Target, an SRPBCC family protein from Alphaproteobacteria: MPSVEFNDVIDSDADHAWNVLKKFGEISKWHSDIAESRIDNELPDGMVGCVRKLILGDGGIIVERLLATDDVRRSLTYRFEEAPLPLDNYTLTVAVTPLTRERGSFIRWSATFDLREPDPEGKYEKLMQGLIIGGSDSLQAYLRQSR

Starting antibody Fv: VH: EVQLVQSGPELKKPGASVKVSCKASGYTFTDYLMNWVRQAPGQGLEWMGWIIPISRKPTYADDFKGRFVFSLDTSVSTAYLQISSLKAEDTAVYYCERTDNYSNWGQGTLVTVSS VL: DIQVTQSPSSLSASVGDRVTITCITSTDNVSLLNWYQQKPGKVPKLLISGALILQPGVPSRFSGSGSGTDFTLTISSLQPEDVATYYCLQFYNKKSTFGQGTKVEIK

Co-folded model of the target and the binder:
Amino acid sequence: MPSVEFNDVIDSDADHAWNVLKKFGEISKWHSDIAESRIDNELPDGMVGCVRKLILGDGGIIVERLLATDDVRRSLTYRFEEAPLPLDNYTLTVAVTPLTRERGSFIRWSATFDLREPDPEGKYEKLMQGLIIGGSDSLQAYLRQSR
Amino acid sequence: EVQLVQSGPELKKPGASVKVSCKASGYTFTDYLMNWVRQAPGQGLEWMGWIIPISRKPTYADDFKGRFVFSLDTSVSTAYLQISSLKAEDTAVYYCERTDNYSNWGQGTLVTVSS
Amino acid sequence: DIQVTQSPSSLSASVGDRVTITCITSTDNVSLLNWYQQKPGKVPKLLISGALILQPGVPSRFSGSGSGTDFTLTISSLQPEDVATYYCLQFYNKKSTFGQGTKVEIK
């Protein structure tokens, strides 16, 4: 089972970063790869089971279901319901933790997925890692302008 | 079957305006972004921008801010490109294009700007 | 300001040759890049999305690779019907940019 992990130190306090991340349907406001996003299944934004539809900048459509959210741990988990990728069971967790005695936060992104076909060169792990890194960098840029 | 059918060729004088239409069928028009792409004769493709039908908000490439306006009419599943104050360098084929898991291009609309 | 440099601008190869076309982007961590084929007199056709994803109906001799700033389209065995101009399209931060194109011809 392939997995991808990306960890970073971001120049924002954890609650500010979490307040942006937890708005599940608003990801297009900060994620540079996403042209449009909305909640697509009549549930309130942030309710477990809500579904967001993403239109990527290349035209791709991703549909994601929120599986878990935790305001205390500043963590959420979601999965792909639909994606233009030969992956199954893609599940991602993001969490933000305050740094001790200084401004800034630790952000952790972790994902697991199954491949439909062999990928001995790790192309899809690299693709998914690139999307995660790009999203994390986009979030940090967005947070800096709102410091 | 997804189809994008564009309006026919246009011959215009400098300073005039033109409105190119792109009628979509075979899919839910509001679910997908619509790109506009230009190709001058003998030249490469240029991304002009897009419009997202549900939000109705256009985004323009830097070189196309100003005289180029994207719009749409969701009641007839049609996107529009309007070009004002036409210049000779606007002579090109203009495409509408929808990309998702499959790319669909309109057939192109030749706009010729000539004295 | 996004810049995409596509190379070569043209190439000529024999049937059966391996052909590579490269796009280099000015922005780091680009992961959304499409490859298009435009045969003479035709509308463009999407070959590869997301740098890697071969579109339905596209022959398996076409493949995409790369991440970050360097992306490659490969034709593993050039066929006569592959005579076309190839374009990459990079998406980043609500904007897209085409490469200038690569004209592929048969010797």

The site spans the target's Ser28 to Arg38, Lys53 to Ile61, Pro84 to Pro86, and a helical stretch from Lys123 to Asp137. The prefixes H: and L: mark the antibody's heavy and light chains, each numbered sequentially, and unprefixed residues belong to the target. All structures and binding changes here are computed, not measured.

## Candidate 1

Problem: H:Asp100 grazes Gly59, Gly60 and Ile61, while L:Leu32 packs against Asp33, Leu56 and Asp58. What follows from changing H:aspartate 100 to leucine and L:leucine 32 to arginine?

Solution: The pair is predicted to be harmful. L:Arg32 forms a salt bridge with Asp33 but gives up the other packing, H:Leu100 remains peripheral, and L:Leu52 loses Tyr124. The lost packing may outweigh the charge pair.

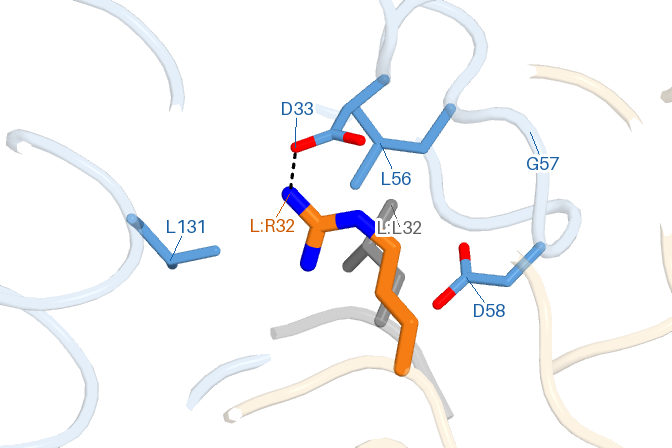
L:leucine 32 to arginine near Asp33, Leu56 and Asp58, with the old side chain gray, the new one orange and target residues blue. The close-ups each come from a single predicted structure, whose polar contacts are dashed; the discussion ignores those that don't recur across predictions.

## Candidate 2

Problem: H:Ile54 rests on Arg38. Does changing H:isoleucine 54 to valine matter?

Solution: It is predicted to be harmless, and is not kept. Valine only brushes Glu36 and Arg38, and H:Asp31 loses its salt bridge to Arg38. The contacts do not explain why this costs so little.

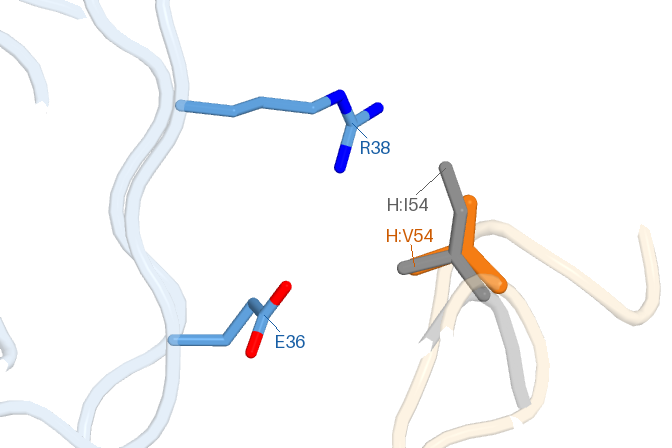
H:isoleucine 54 to valine, with Glu36 and Arg38.

## Candidate 3

Problem: H:Leu33 packs against Ile55, and H:Ile54 against Arg38. How do H:leucine 33 to aspartate and H:isoleucine 54 to leucine fare?

Solution: Together they are predicted to be harmful. H:Asp33 hardly reaches Ile55, H:Leu54 has no stable contact, and neighbors lose Ala35 and Gly57, despite light-chain gains at Asp58 and Leu131. A carboxylate is probably a poor partner for nonpolar Ile55.

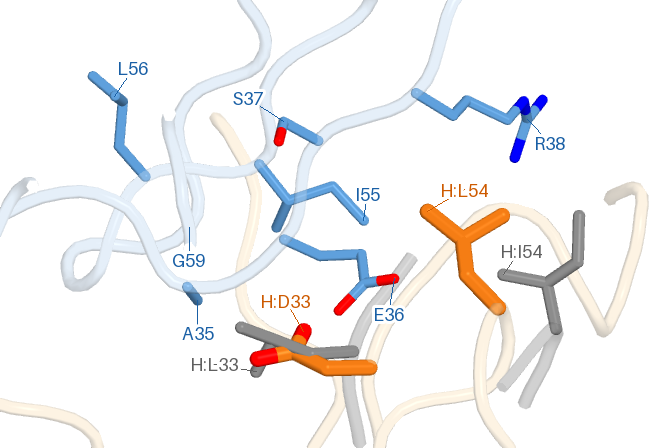
H:leucine 33 to aspartate and H:isoleucine 54 to leucine, with Ala35, Arg38 and Ile55.

## Candidate 4

Problem: L:Asn34 hydrogen-bonds to the Asp58 backbone, and L:Phe91 lies against Asp33 and Gly57. What about L:asparagine 34 to aspartate with L:phenylalanine 91 to tryptophan?

Solution: This candidate is predicted to be harmful. Tryptophan adds Ala35 and a hydrogen bond to the Ser32 backbone, but the heavy chain loses Ala35 and Gly57. L:Asp34 trades its hydrogen bond for a like charge beside Asp58, so repulsion may override new bonds elsewhere.

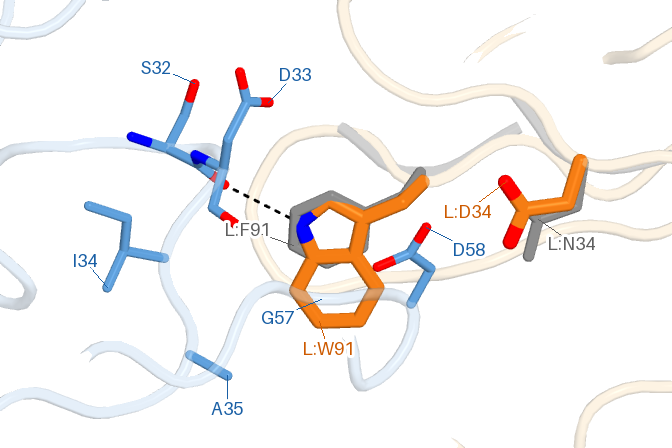
L:phenylalanine 91 to tryptophan and L:asparagine 34 to aspartate, with Ser32, Asp33, Gly57 and Asp58.

## Candidate 5

Problem: H:Ile54 meets Arg38, and L:Leu52 meets Lys123, Tyr124 and Leu127. What comes of H:isoleucine 54 to tyrosine plus L:leucine 52 to isoleucine?

Solution: The combination is predicted to be helpful and becomes the best design so far. Both residues keep their partners. A flat ring may suit arginine's planar end, or isoleucine may fit the helix better, but their contributions cannot be separated.

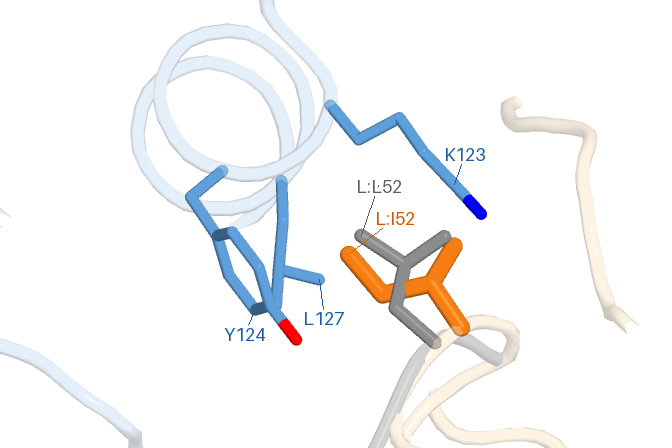
L:leucine 52 to isoleucine, with Lys123, Tyr124 and Leu127.

## Candidate 6

Problem: L:Ile52 sits on Lys123, Tyr124 and Leu127, and L:Ile53 on Leu85. What do L:isoleucine 52 to leucine and L:isoleucine 53 to methionine do?

Solution: They are predicted to be harmful. Leucine loses Tyr124, while methionine adds it and Pro86. Stiffer, beta-branched side chains may fit here better than more flexible ones.

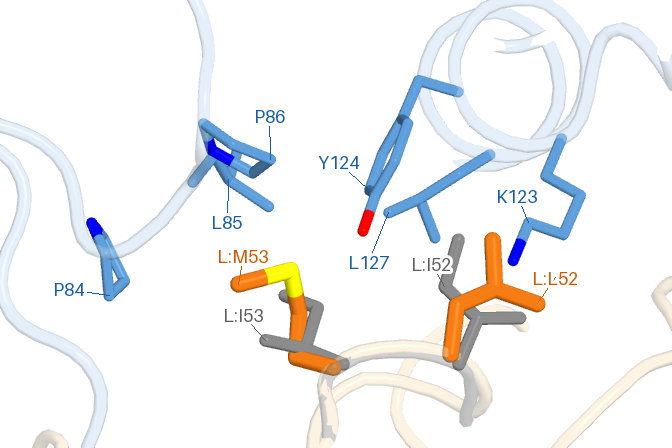
L:isoleucine 52 to leucine and L:isoleucine 53 to methionine, with Leu85, Pro86 and Tyr124.

## Candidate 7

Problem: H:Ser55 skims Glu36, and L:Ser31 skims Asp33. How do H:serine 55 to alanine and L:serine 31 to threonine compare?

Solution: These mutations are predicted to be harmless, and neither is retained. Alanine has no lasting contact, while threonine packs against Gly130 and Leu131. Both positions may be too marginal to matter, or their effects may cancel.

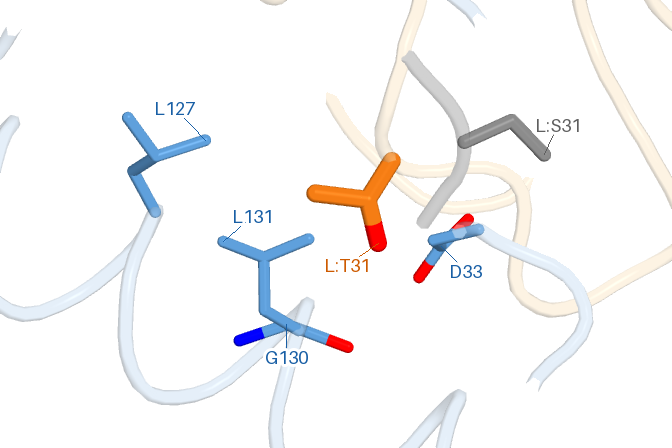
L:serine 31 to threonine, with Asp33, Gly130 and Leu131.

## Candidate 8

Problem: H:Tyr54 packs against Arg38, and L:Asn93 shares a backbone hydrogen bond with Ser32. What happens with H:tyrosine 54 to glutamate and L:asparagine 93 to threonine?

Solution: The result is predicted to be harmful. Glutamate packs and forms a salt bridge with Arg38, threonine preserves the backbone bond, and L:Ile53 loses Leu85. Possibly the added charge pair cannot repay the cost of shedding water, though threonine could also be responsible.

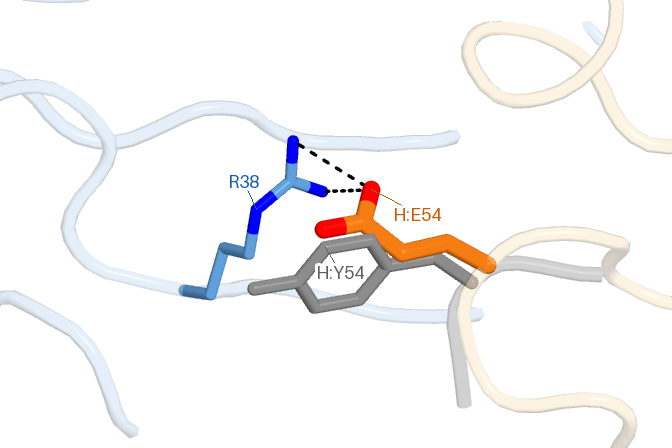
H:tyrosine 54 to glutamate, with Arg38.

## Candidate 9

Problem: L:Ser31 only grazes Asp33. What does L:serine 31 to phenylalanine bring?

Solution: The larger residue is predicted to be harmless, and is not adopted. Its ring rests on Gly130, suggesting an edge position with spare room but little to gain.

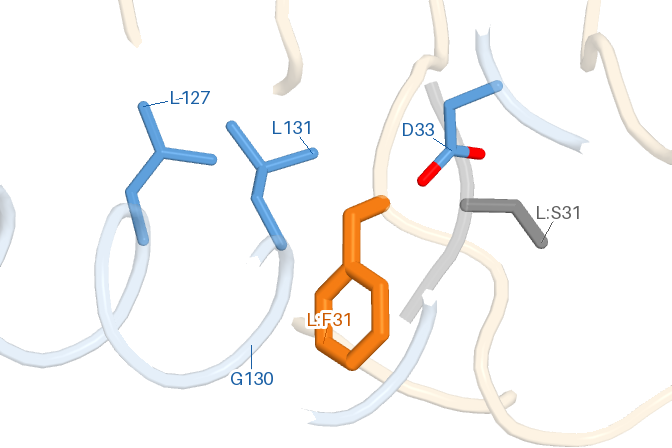
L:serine 31 to phenylalanine, with Asp33 and Gly130.

## Candidate 10

Problem: L:Lys94 hydrogen-bonds to the backbones of Ser28 and Ile34. What is the effect of L:lysine 94 to leucine?

Solution: It is predicted to be harmless, and lysine stays. Those bonds vanish, as does that between L:Asn93 and Ser32. Leucine's packing on Ala35 may compensate, along with gains elsewhere at Gly59 and Pro86.

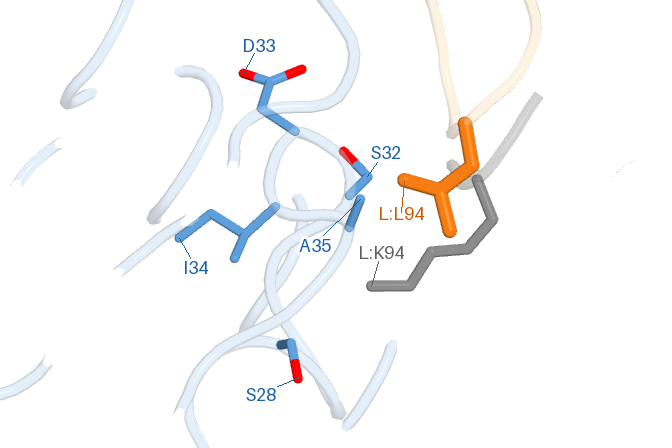
L:lysine 94 to leucine, with Ser28, Ile34 and Ala35.

## Candidate 11

Problem: L:Val30 lightly touches Asp33 and Gly130. How does L:valine 30 to leucine turn out?

Solution: This small addition is predicted to be very harmful. Leucine packs against Gly130, and H:Asp31 loses a backbone hydrogen bond with Lys53. The longer side chain might shift its loop or the docking angle, but the contacts hardly explain so large a drop.

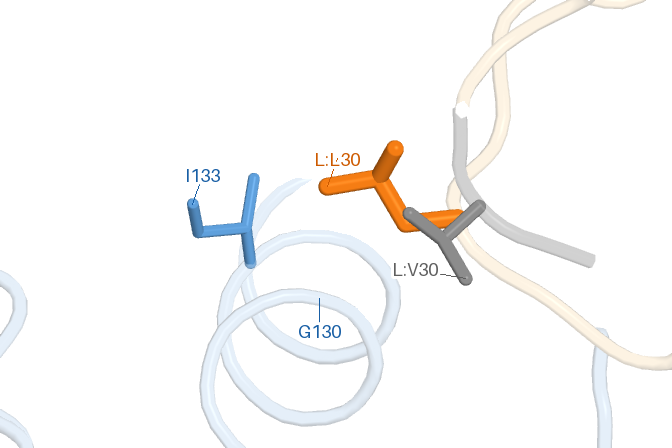
L:valine 30 to leucine, with Gly130 and Ile133.

## Candidate 12

Problem: L:Ile53 leans on Leu85. What if we change L:isoleucine 53 to tyrosine?

Solution: Tyrosine is predicted to be harmful. It exchanges Leu85 for Pro84 and Pro86, perhaps because the ring is too bulky to settle where isoleucine does.

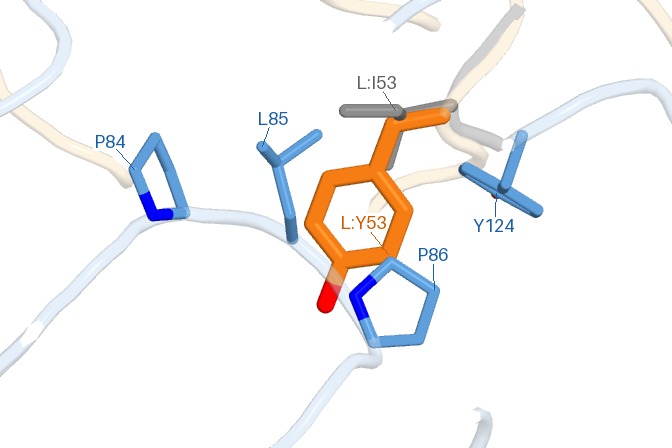
L:isoleucine 53 to tyrosine, with Pro84, Leu85 and Pro86.

## Candidate 13

Problem: L:Ile52 contacts Lys123, Tyr124 and Leu127. Where does L:isoleucine 52 to proline lead?

Solution: The mutation is predicted to be harmful. Proline holds Lys123 and Leu127 but loses Tyr124. Its short ring probably covers less of the helix and may strain the antibody's loop.

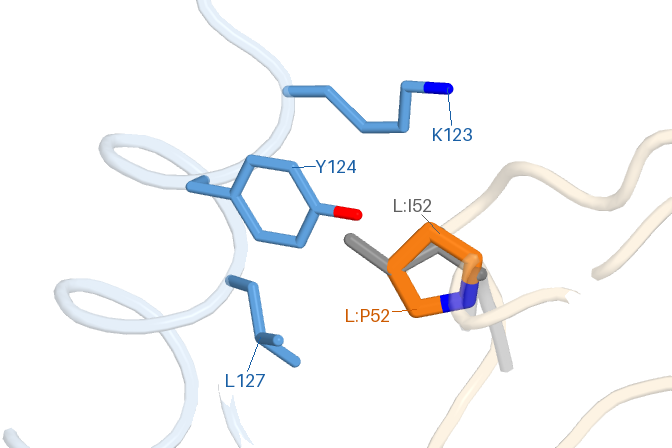
L:isoleucine 52 to proline, with Lys123, Tyr124 and Leu127.

## Candidate 14

Problem: L:Leu32 touches Asp33, Leu56 and Asp58, and L:Phe91 touches Asp33 and Gly57. What about L:leucine 32 to phenylalanine with L:phenylalanine 91 to proline?

Solution: The exchange is predicted to be harmless, and is not carried forward. L:Phe32 packs against Leu56 and Leu131, L:Pro91 against Gly57 and Asp58, and L:Ser31 gains a hydrogen bond to Asp33. Nonpolar coverage seems to be redistributed without net loss.

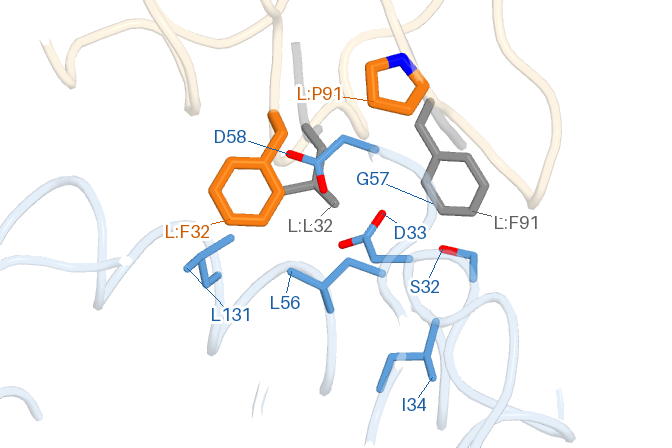
L:leucine 32 to phenylalanine and L:phenylalanine 91 to proline, with Leu56, Gly57, Asp58 and Leu131.

## Candidate 15

Problem: L:Ile53 packs against Leu85, and L:Phe91 against Asp33 and Gly57. How do L:isoleucine 53 to valine and L:phenylalanine 91 to valine perform?

Solution: Jointly they are predicted to be helpful, and both enter the best design so far. L:Val53 meets Pro86 and Tyr124, L:Val91 meets Gly57 and Asp58, and L:Lys94 gains a backbone hydrogen bond with Ser32. Smaller side chains may let the loops settle closer.

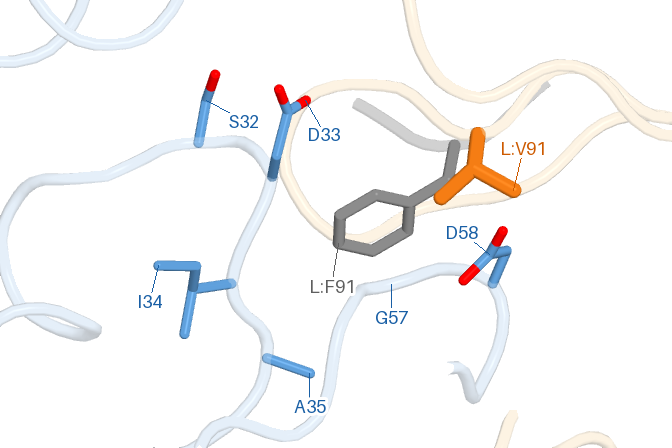
L:phenylalanine 91 to valine, with Asp33, Gly57 and Asp58.

## Candidate 16

Problem: L:Lys94 now bonds to the Ser28 and Ser32 backbones and packs against Ser32 and Ala35. What does L:lysine 94 to leucine do in this setting?

Solution: Again it is predicted to be harmless, and lysine remains. Leucine lies along Ser32, Asp33, Ile34 and Ala35, while H:Trp50 loses Gly57. Packing apparently substitutes for the hydrogen bonds.

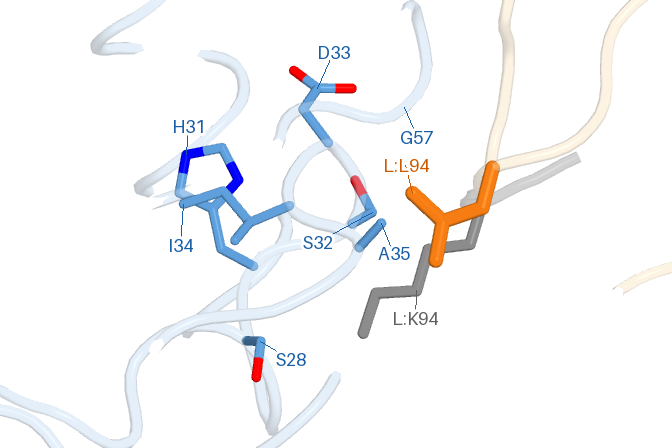
L:lysine 94 to leucine, with Ser28 and Ser32 through Ala35.

## Candidate 17

Problem: H:Thr99 packs against Asp58 and Gly59. What follows from H:threonine 99 to alanine?

Solution: Alanine is predicted to be helpful and joins the best design so far. It only brushes those residues, while H:Tyr54 gains Glu36. Removing bulk may ease crowding against the target's turn.

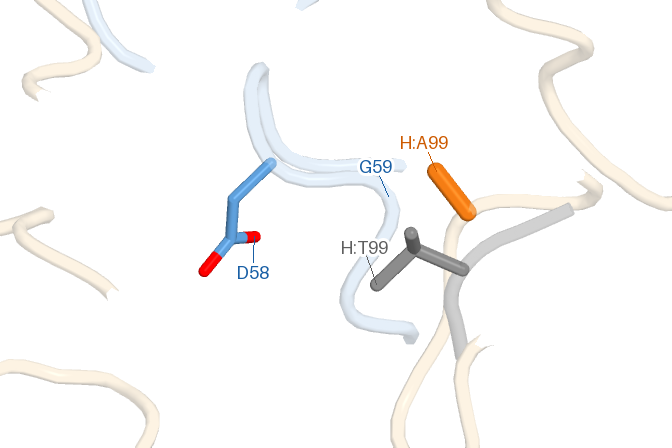
H:threonine 99 to alanine, with Asp58 and Gly59.

## What this target wants

The best design overall: VH: EVQLVQSGPELKKPGASVKVSCKASGYTFTDYLMNWVRQAPGQGLEWMGWIIPYSRKPTYADDFKGRFVFSLDTSVSTAYLQISSLKAEDTAVYYCERADNYSNWGQGTLVTVSS VL: DIQVTQSPSSLSASVGDRVTITCITSTDNVSLLNWYQQKPGKVPKLLISGAIVLQPGVPSRFSGSGSGTDFTLTISSLQPEDVATYYCLQVYNKKSTFGQGTKVEIK

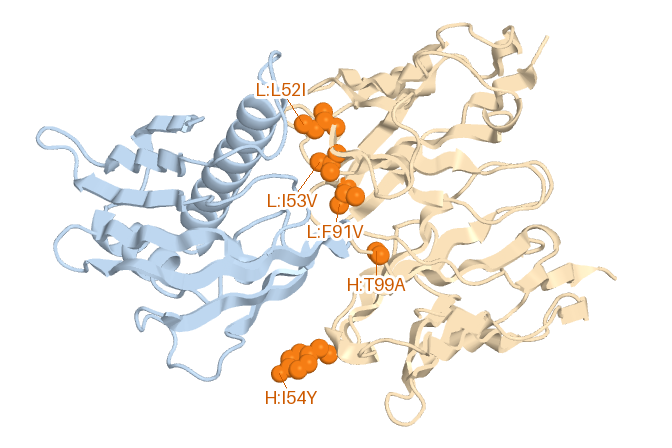
The whole final complex, with the target pale blue, the antibody pale orange and mutated side chains as orange spheres.

With H:Tyr54, H:Ala99, L:Ile52, L:Val53 and L:Val91, this design is predicted to bind far better than the start, and its modelled interface is confident.

The predictions favor compact nonpolar residues at H:99 and L:91, facing Gly57 to Gly59, and beta-branched ones at L:52 and L:53, facing the Lys123 to Leu127 helix. They also favor tyrosine at H:54, against Glu36 and Arg38. Of these five mutations, only H:Ala99 is tested alone.

The supporting contacts are H:Asp31 pairing with Arg38 and Lys53, H:Leu33 on Ile55, H:Trp50 and H:Ile52 around Ala35, and a hydrophobic L:32 on Leu56. L:31 tolerates varied sizes, and L:94 accepts lysine or leucine.

The predictions argue against leucine at L:30, proline at L:52 and tyrosine at L:53. Less certainly, since the evidence comes from paired mutations, they discourage an acid beside Asp58 or Ile55 and replacing nonpolar or aromatic side chains with charged ones, even where a salt bridge forms.